Designing a minibinder for a UBN2 domain-containing protein

The target is a UBN2 domain-containing protein from Phaseoleae: MEGYSTNKSPLFKGVKCNKLSLLTRKYELFAMEDGEDIQAMFGSFQTILNELHCLNTNFDNYDNIDKILRSLSRKWRPQITTLRTVKNLHSMSIEELIGTLKVHE

The starting minibinder: NTARRLRRQLRRFERRFERAVGGGRRSSEEEQLEFLLSMIQYYLNQYERNGRSPAGLNFIQNIFTTYQEIDREYQERRRRRQ

Folding the sequences together gives this model.
């Protein structure tokens, strides 16, 4: 007799769908906190991405770059403008973005 | 070598920037110039670590050029105001 896990029952599918909706909203509402440094902000963002990944949900790289840029506190606006001017964001990695922000900070 | 030359150039630009910037609140152009220097520093570090590719060098040089273009306009505007 093969063993069945309760994690694969219809009840678990319902719990997974509700959790996915909550995490997706958490992603959409993500914003840099006042006084937060870049590394702390990115750590919080990465936690959301990891949880979504565990639920088989991944946003593409450009969506994540764009989301981070839109989530930075207002003091970063000139740096965001500069970055959009000199860099093709479709070819930018998250590592590059975080690295340039951390060097500046 | 090329990396040392670029690092020296970056330090010259950084010193010039620091001398030109007043104590008060920075203008948008001053903040853009400062961030371009940060970008040069980041990409120069990557260039040194990642095999010193021609594409990496070209991008660093393009950032230097962009800095100089923005700085020229910034300096002209500052002179007219003063």
């Amino acid at each position: 007799m093969e063993g069945y896990s309760t994690n694969k029952s219809p009840l678990f599918k319902g719990v997974k769908c509700n959790k996915l909706s909550l995490l997706t909203r958490k992603y959409e509402l993500f914003a840099m906190e006042d006084g937060e440094d870049i590394q702390a902000m990115f750590g919080s963002f990465q936690t959301i991405l990891n949880e979504l990944h565990c639920l088989n949900t991944n946003f593409d790289n450009y969506d994540n770059i764009d989301k981070i840029l839109r989530s930075l506190s207002r003091k970063w606006r000139p740096q965001i403008t500069t970055l959009r001017t000199v860099k093709n964001l479709h070819s930018m990695s998250i590592e590059e973005l975080i690295g340039t922000l951390k060097v500046h900070e | 070598n090329t990396a040392r030359r670029l690092r020296r150039q970056l330090r010259r630009f950084e010193r010039r920037f620091e001398r030109a910037v007043g104590g008060g609140r920075r203008s948008s152009e001053e903040e853009q110039l400062e961030f371009l220097l940060s970008m040069i520093q980041y990409y120069l570090n990557q260039y040194e670590r990642n095999g010193r590719s021609p594409a990496g060098l070209n991008f660093i040089q393009n950032i230097f050029t962009t800095y100089q273009e923005i700085d020229r306009e910034y300096q002209e505007r500052r002179r007219r105001r003063q």

All structures here are computed, and each change in binding reflects a model's assessment of the variant's interface rather than a measurement.

1. The first variant is E34S/Y43E, both in the binder's second helix. Glu34 rests against the target's His104, while Tyr43 hydrogen-bonds to the target's Glu96 and packs against it and Thr100. Predicted affinity decreases sharply, leaving the starting design as the incumbent. Ser34 only grazes His104. Glu43 forms a salt bridge with the target's Lys87 but sits near the negative Glu96, so repulsion and lost packing may outweigh the new pairing.

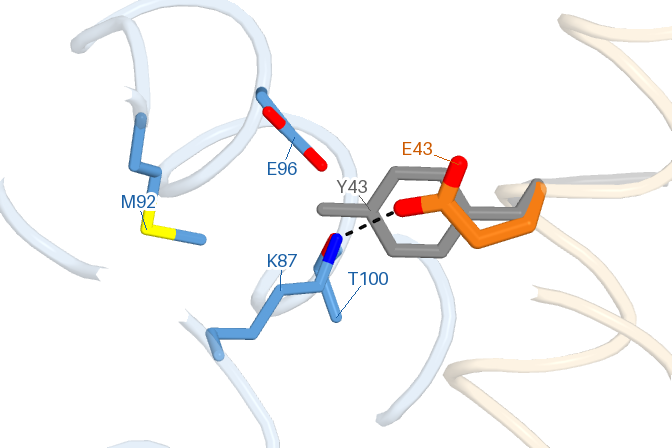
Y43E near the target's Lys87, Met92, Glu96 and Thr100, with the old side chain gray, the new one orange and target residues blue. Throughout, dashed lines are the polar contacts of just the one model drawn; a bond that most other predictions lack is treated as absent in the text.

2. Next comes L36I/Y42S, in the same helix. Leu36 touches the target's Thr82, and Tyr42 lies across its Glu96, Gly99, Thr100 and Val103. The variant is predicted to bind far more weakly, and the model cannot place it reliably. Glycine leaves room on a helix surface that a ring can cover and serine cannot, though the branched isoleucine may also fit poorly.

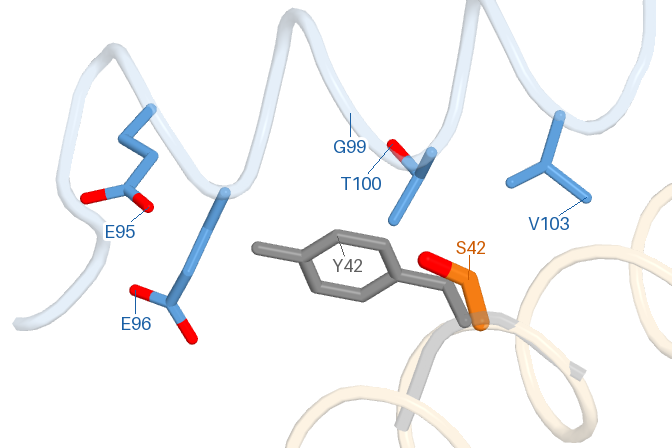
Y42S overlaid on the incumbent's pose, by the target's Glu96, Gly99, Thr100 and Val103.

3. F35P/S38D replaces Phe35, which nestles among the target's Gln79, Thr82, Leu83, Thr100, Leu101 and His104, and Ser38, which hydrogen-bonds to His104. The pair is predicted to be very damaging, with no convincing binding mode. Proline removes the ring and tends to disrupt helices, while aspartate brings charge into a close contact. Either could be responsible.

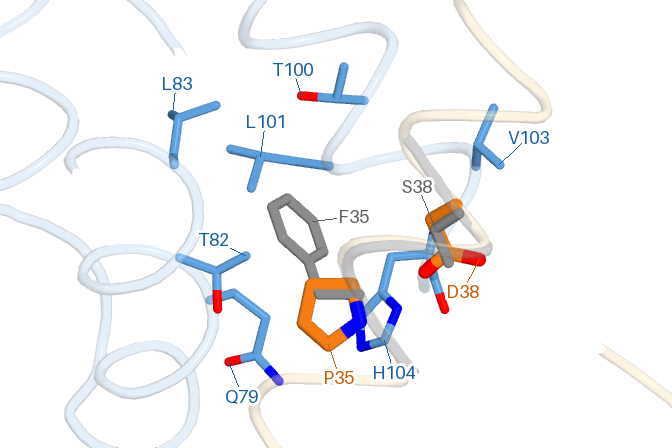
F35P/S38D overlaid on the incumbent's pose, among the target's Gln79, Thr82, Leu83 and His104.

4. F35T/S38L revisits the ring in the target's pocket and the serine beside its His104. Predicted binding is greatly reduced, and the binder's position is uncertain. Threonine is probably too small to fill the space Phe35 occupies, and leucine adds bulk while giving up the serine's hydrogen bond.

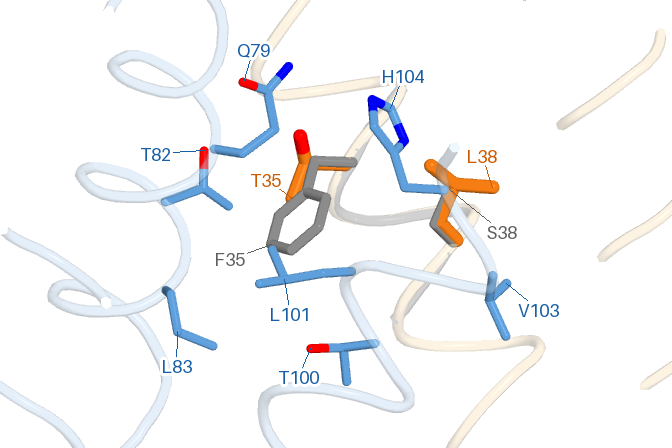
F35T/S38L overlaid on the incumbent's pose, among the target's Thr82, Leu83, Val103 and His104.

5. E34N/S38T changes two binder residues that both lie against the target's His104. This variant is predicted to bind more weakly. Asn34 hardly reaches the histidine, and Thr38 packs on the target's Val103 instead, without the hydrogen bond. Other contacts shift too, with the binder's Gln41 and Tyr42 leaving Val103. A looser hold on His104 is a plausible cause, even though threonine keeps a hydroxyl.

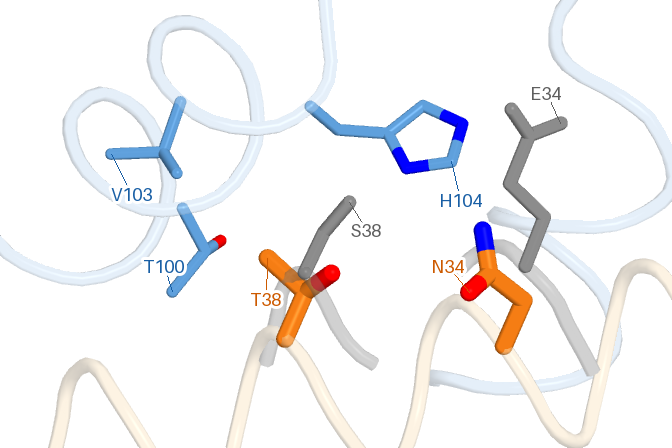
E34N/S38T beside the target's Thr100, Val103 and His104.

6. Y43K/T66F swaps the tyrosine bonded to the target's Glu96 and a third-helix threonine that touches the target's Val86. Predicted affinity decreases steeply, and no dependable complex emerges. Lysine might seem a good partner for glutamate, but it cannot reproduce a ring's flat packing surface. The large Phe66 could also crowd Val86.

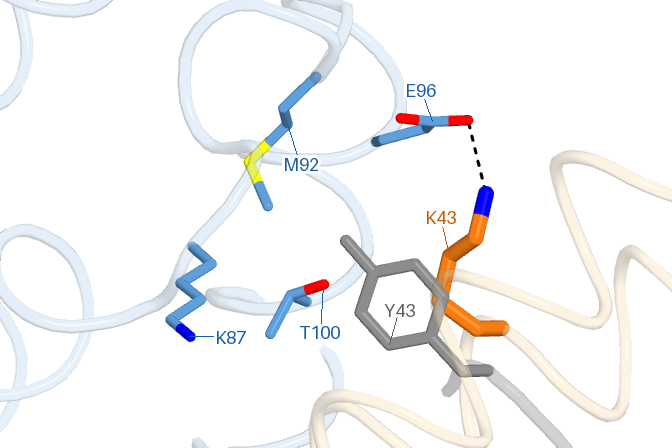
Y43K near the target's Lys87, Met92, Glu96 and Thr100.

7. In Q32K/L36K, lysines replace binder residues that pack on the target's Pro78 and Thr82, respectively. The result is predicted to be highly damaging, and the model settles on no clear arrangement. That stretch of the target carries several lysines and arginines, so extra positive charge may be unwelcome, as may the loss of leucine's nonpolar contact.

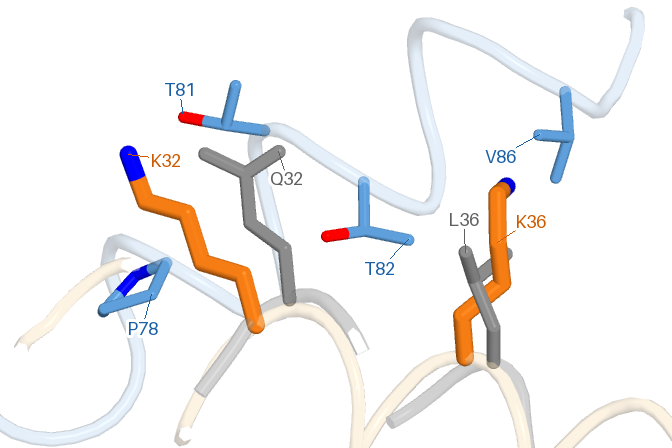
Q32K/L36K overlaid on the incumbent's pose, by the target's Pro78, Thr81, Thr82 and Val86.

8. Q32E/F35Y makes two modest changes, to the glutamine on the target's Pro78 and the phenylalanine in the neighboring pocket. Predicted binding is strongly reduced, with no trustworthy pose. Tyrosine adds just a hydroxyl, but a snug, partly nonpolar pocket may offer it neither room nor a partner. The new charge at position 32 could contribute as well.

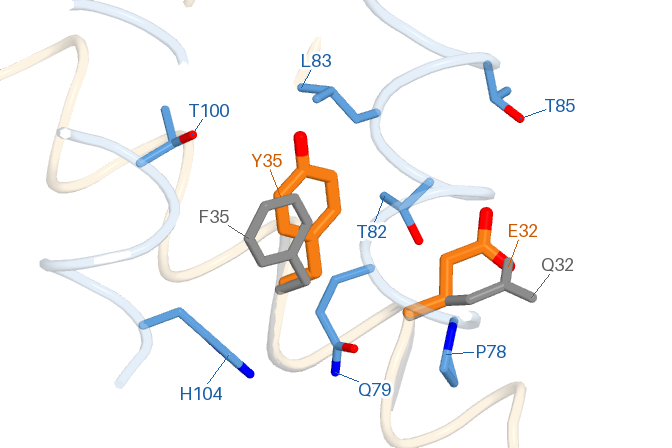
Q32E/F35Y overlaid on the incumbent's pose, near the target's Pro78, Gln79, Leu83 and His104.

9. L6A/S38L combines a swap at Leu6, which sits in the first helix without lasting target contact, with one at the serine bonded to the target's His104. The binder is predicted to bind much more weakly and cannot be placed with confidence. Leu38 also appears in variant 4, which suggests it suits this spot poorly, although Ala6 might weaken the binder's own fold.

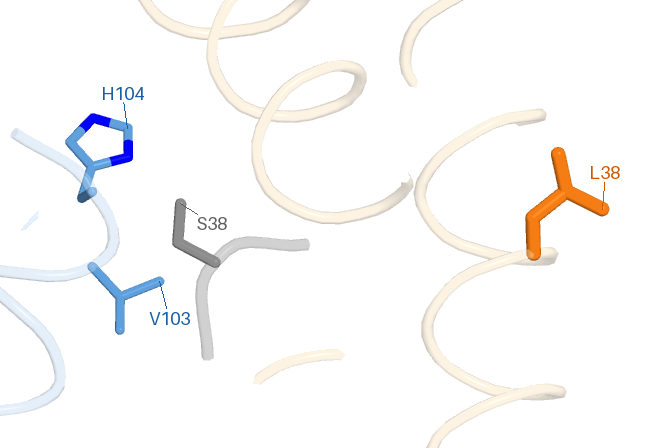
S38L overlaid on the incumbent's pose, beside the target's Val103 and His104.

10. E31L/Y42I alters Glu31, which meets the target's Pro78, and the tyrosine spanning the target's Glu96 to Val103. A large decrease in predicted affinity follows. Leu31 makes no consistent contact, and Ile42 keeps Thr100 and Val103 but loses Glu96 and Gly99. The binder's Gln41 and Tyr43 also shed packing. Greater hydrophobicity apparently does not make up for covering less of the target.

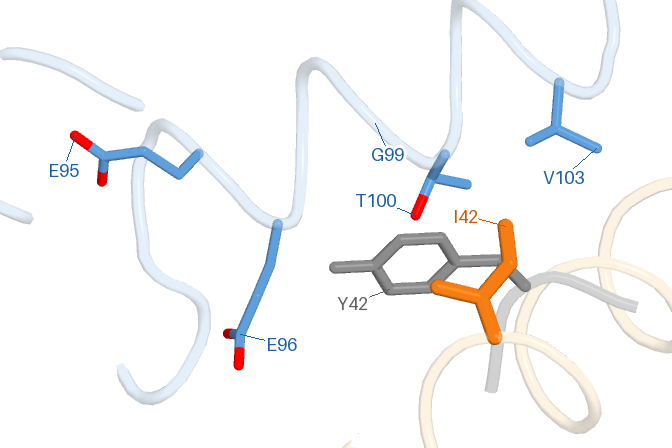
Y42I against the target's Glu96, Gly99, Thr100 and Val103.

11. E34K/M39E reverses the charge beside the target's His104 and replaces Met39, which packs on the target's Leu83 and Val86. Predicted binding is severely reduced, and the modelled complex is unreliable. Burying glutamate against two hydrocarbon side chains is likely to be costly, though Lys34 may share the blame.

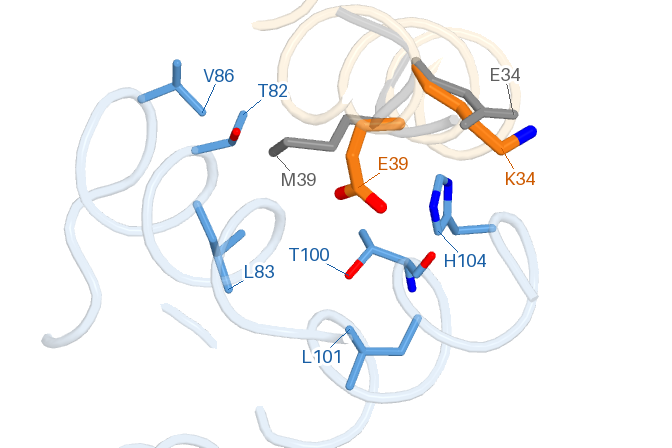
E34K/M39E overlaid on the incumbent's pose, near the target's Leu83, Val86 and His104.

12. E14Q/N62K changes Glu14 in the binder's first helix and Asn62 in its third, neither of which holds a steady target contact. Predicted affinity increases, and this variant becomes the incumbent. Gln14 stays off the interface, while Lys62 hydrogen-bonds to the backbone of the target's Val86. Lysine's longer reach probably adds an anchor without disturbing existing contacts, but the two swaps are not tested separately.

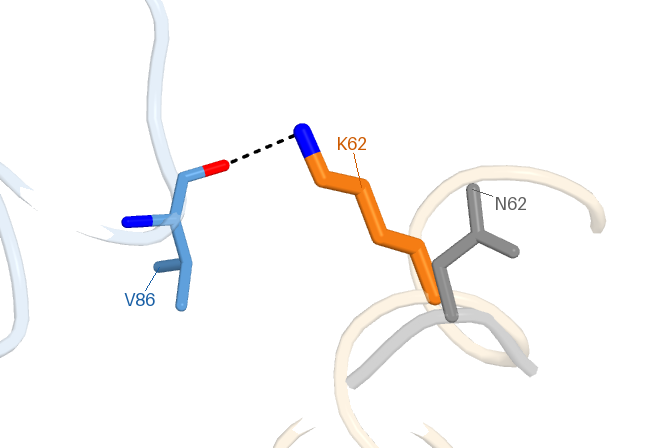
N62K beside the target's Val86.

13. On that new incumbent, S28V/E31Q swaps two second-helix residues near the target's Pro78, which Ser28 brushes and Glu31 packs against. The variant is predicted to bind more tightly and takes over, carrying E14Q/N62K with it. Val28 and Gln31 meet Pro78 much as their predecessors do, and the binder's Phe35 loses its contact with the target's Thr100. The contacts do not explain the gain.

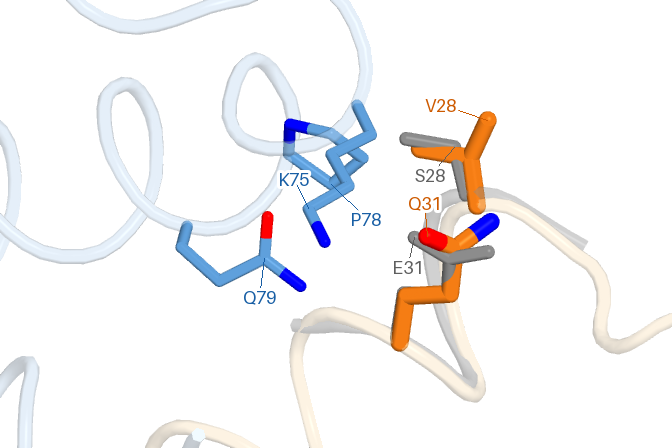
S28V/E31Q near the target's Lys75, Pro78 and Gln79.

14. Q32Y/F35L enlarges the residue on the target's Pro78 and trims the one enclosed by its Gln79, Thr82, Leu83, Leu101 and His104. Predicted affinity decreases dramatically, with no well-defined binding mode. Leucine is nonpolar but lacks the ring's size and flatness. Together with the earlier swaps at position 35, this hints at a pocket selective for shape, although Tyr32 may also interfere.

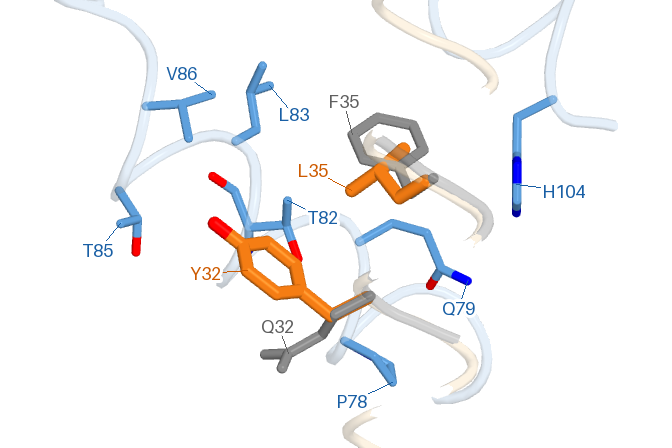
Q32Y/F35L overlaid on the incumbent's pose, near the target's Pro78, Gln79, Leu83 and His104.

15. E34H/M39A replaces the glutamate on the target's His104 and the methionine on its Leu83 and Val86. Predicted binding is reduced. His34 still packs on His104, but Ala39 leaves both nonpolar partners and only skims the target's Thr100. Neighboring binder residues pick up some packing, which seemingly fails to offset the gap left by methionine.

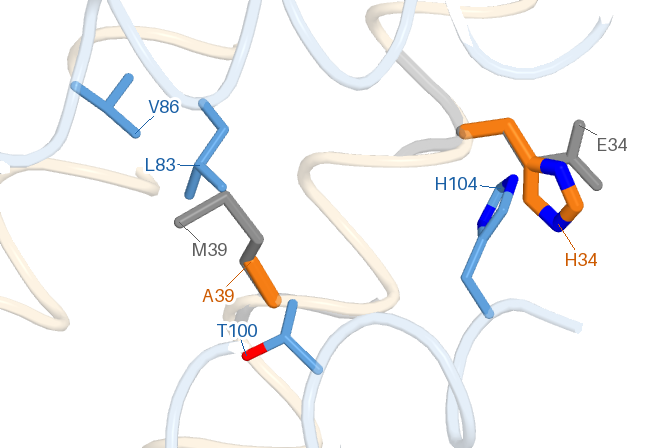
E34H/M39A near the target's Leu83, Val86, Thr100 and His104.

16. L36E/Y42F puts a charge in place of the leucine on the target's Thr82 and removes the hydroxyl from the tyrosine over its Gly99. The combination is predicted to be severely damaging, and the model finds no reliable placement. Since the ring survives, lost leucine packing is a reasonable suspect, but a role for the hydroxyl cannot be excluded.

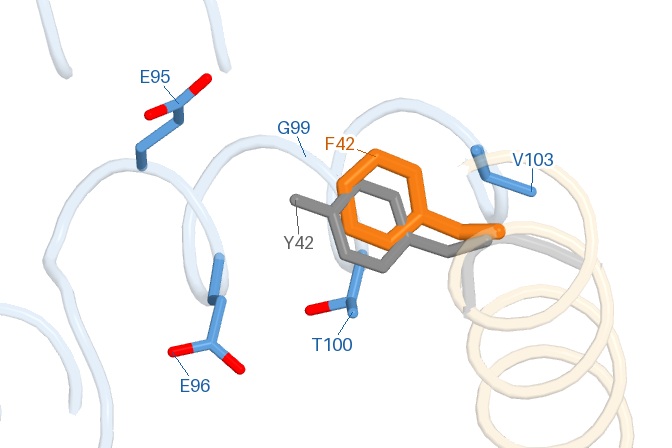
Y42F overlaid on the incumbent's pose, by the target's Glu96, Gly99, Thr100 and Val103.

The best design is variant 13, which carries E14Q/S28V/E31Q/N62K. It has a confidently modelled interface and is predicted to bind more tightly than the starting design.

Its sequence: NTARRLRRQLRRFQRRFERAVGGGRRSVEEQQLEFLLSMIQYYLNQYERNGRSPAGLNFIQKIFTTYQEIDREYQERRRRRQ

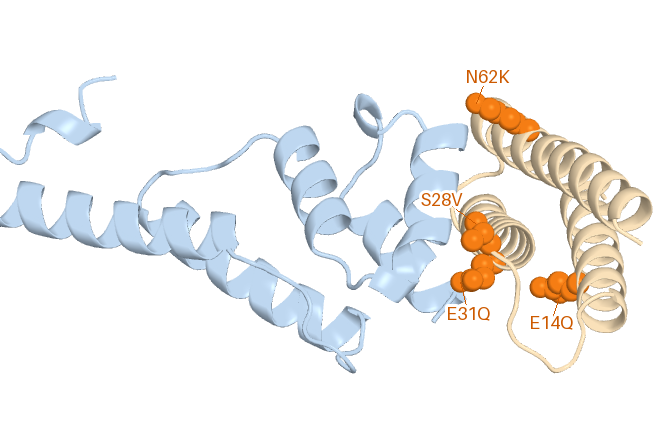
The final complex, with the target pale blue, the binder pale orange and the side chains that differ from the start as orange spheres.

For this target, the predictions favor keeping the face of the binder's second helix intact. It needs phenylalanine at 35 for the pocket around the target's Leu83, Leu101 and His104, with nonpolar Leu36 and Met39 covering the target's Thr82, Leu83 and Val86. A small hydrogen-bonding serine at 38 suits His104, flanked by the binder's Glu34. Tyrosines at 42 and 43 cover the target helix from Glu96 to Val103, with Tyr43 hydrogen-bonding to Glu96.

The predicted gains come from swaps outside that core: a long hydrogen-bond donor at 62 that reaches the target's Val86 backbone, introduced with Gln14, and the Val28/Gln31 pair near the target's Pro78. The predictions disfavor shrinking the aromatic residues, adding bulk at 38, and placing charges at 32, 36, 39 or 43. Because every variant combines two swaps, these preferences for individual positions remain inferences.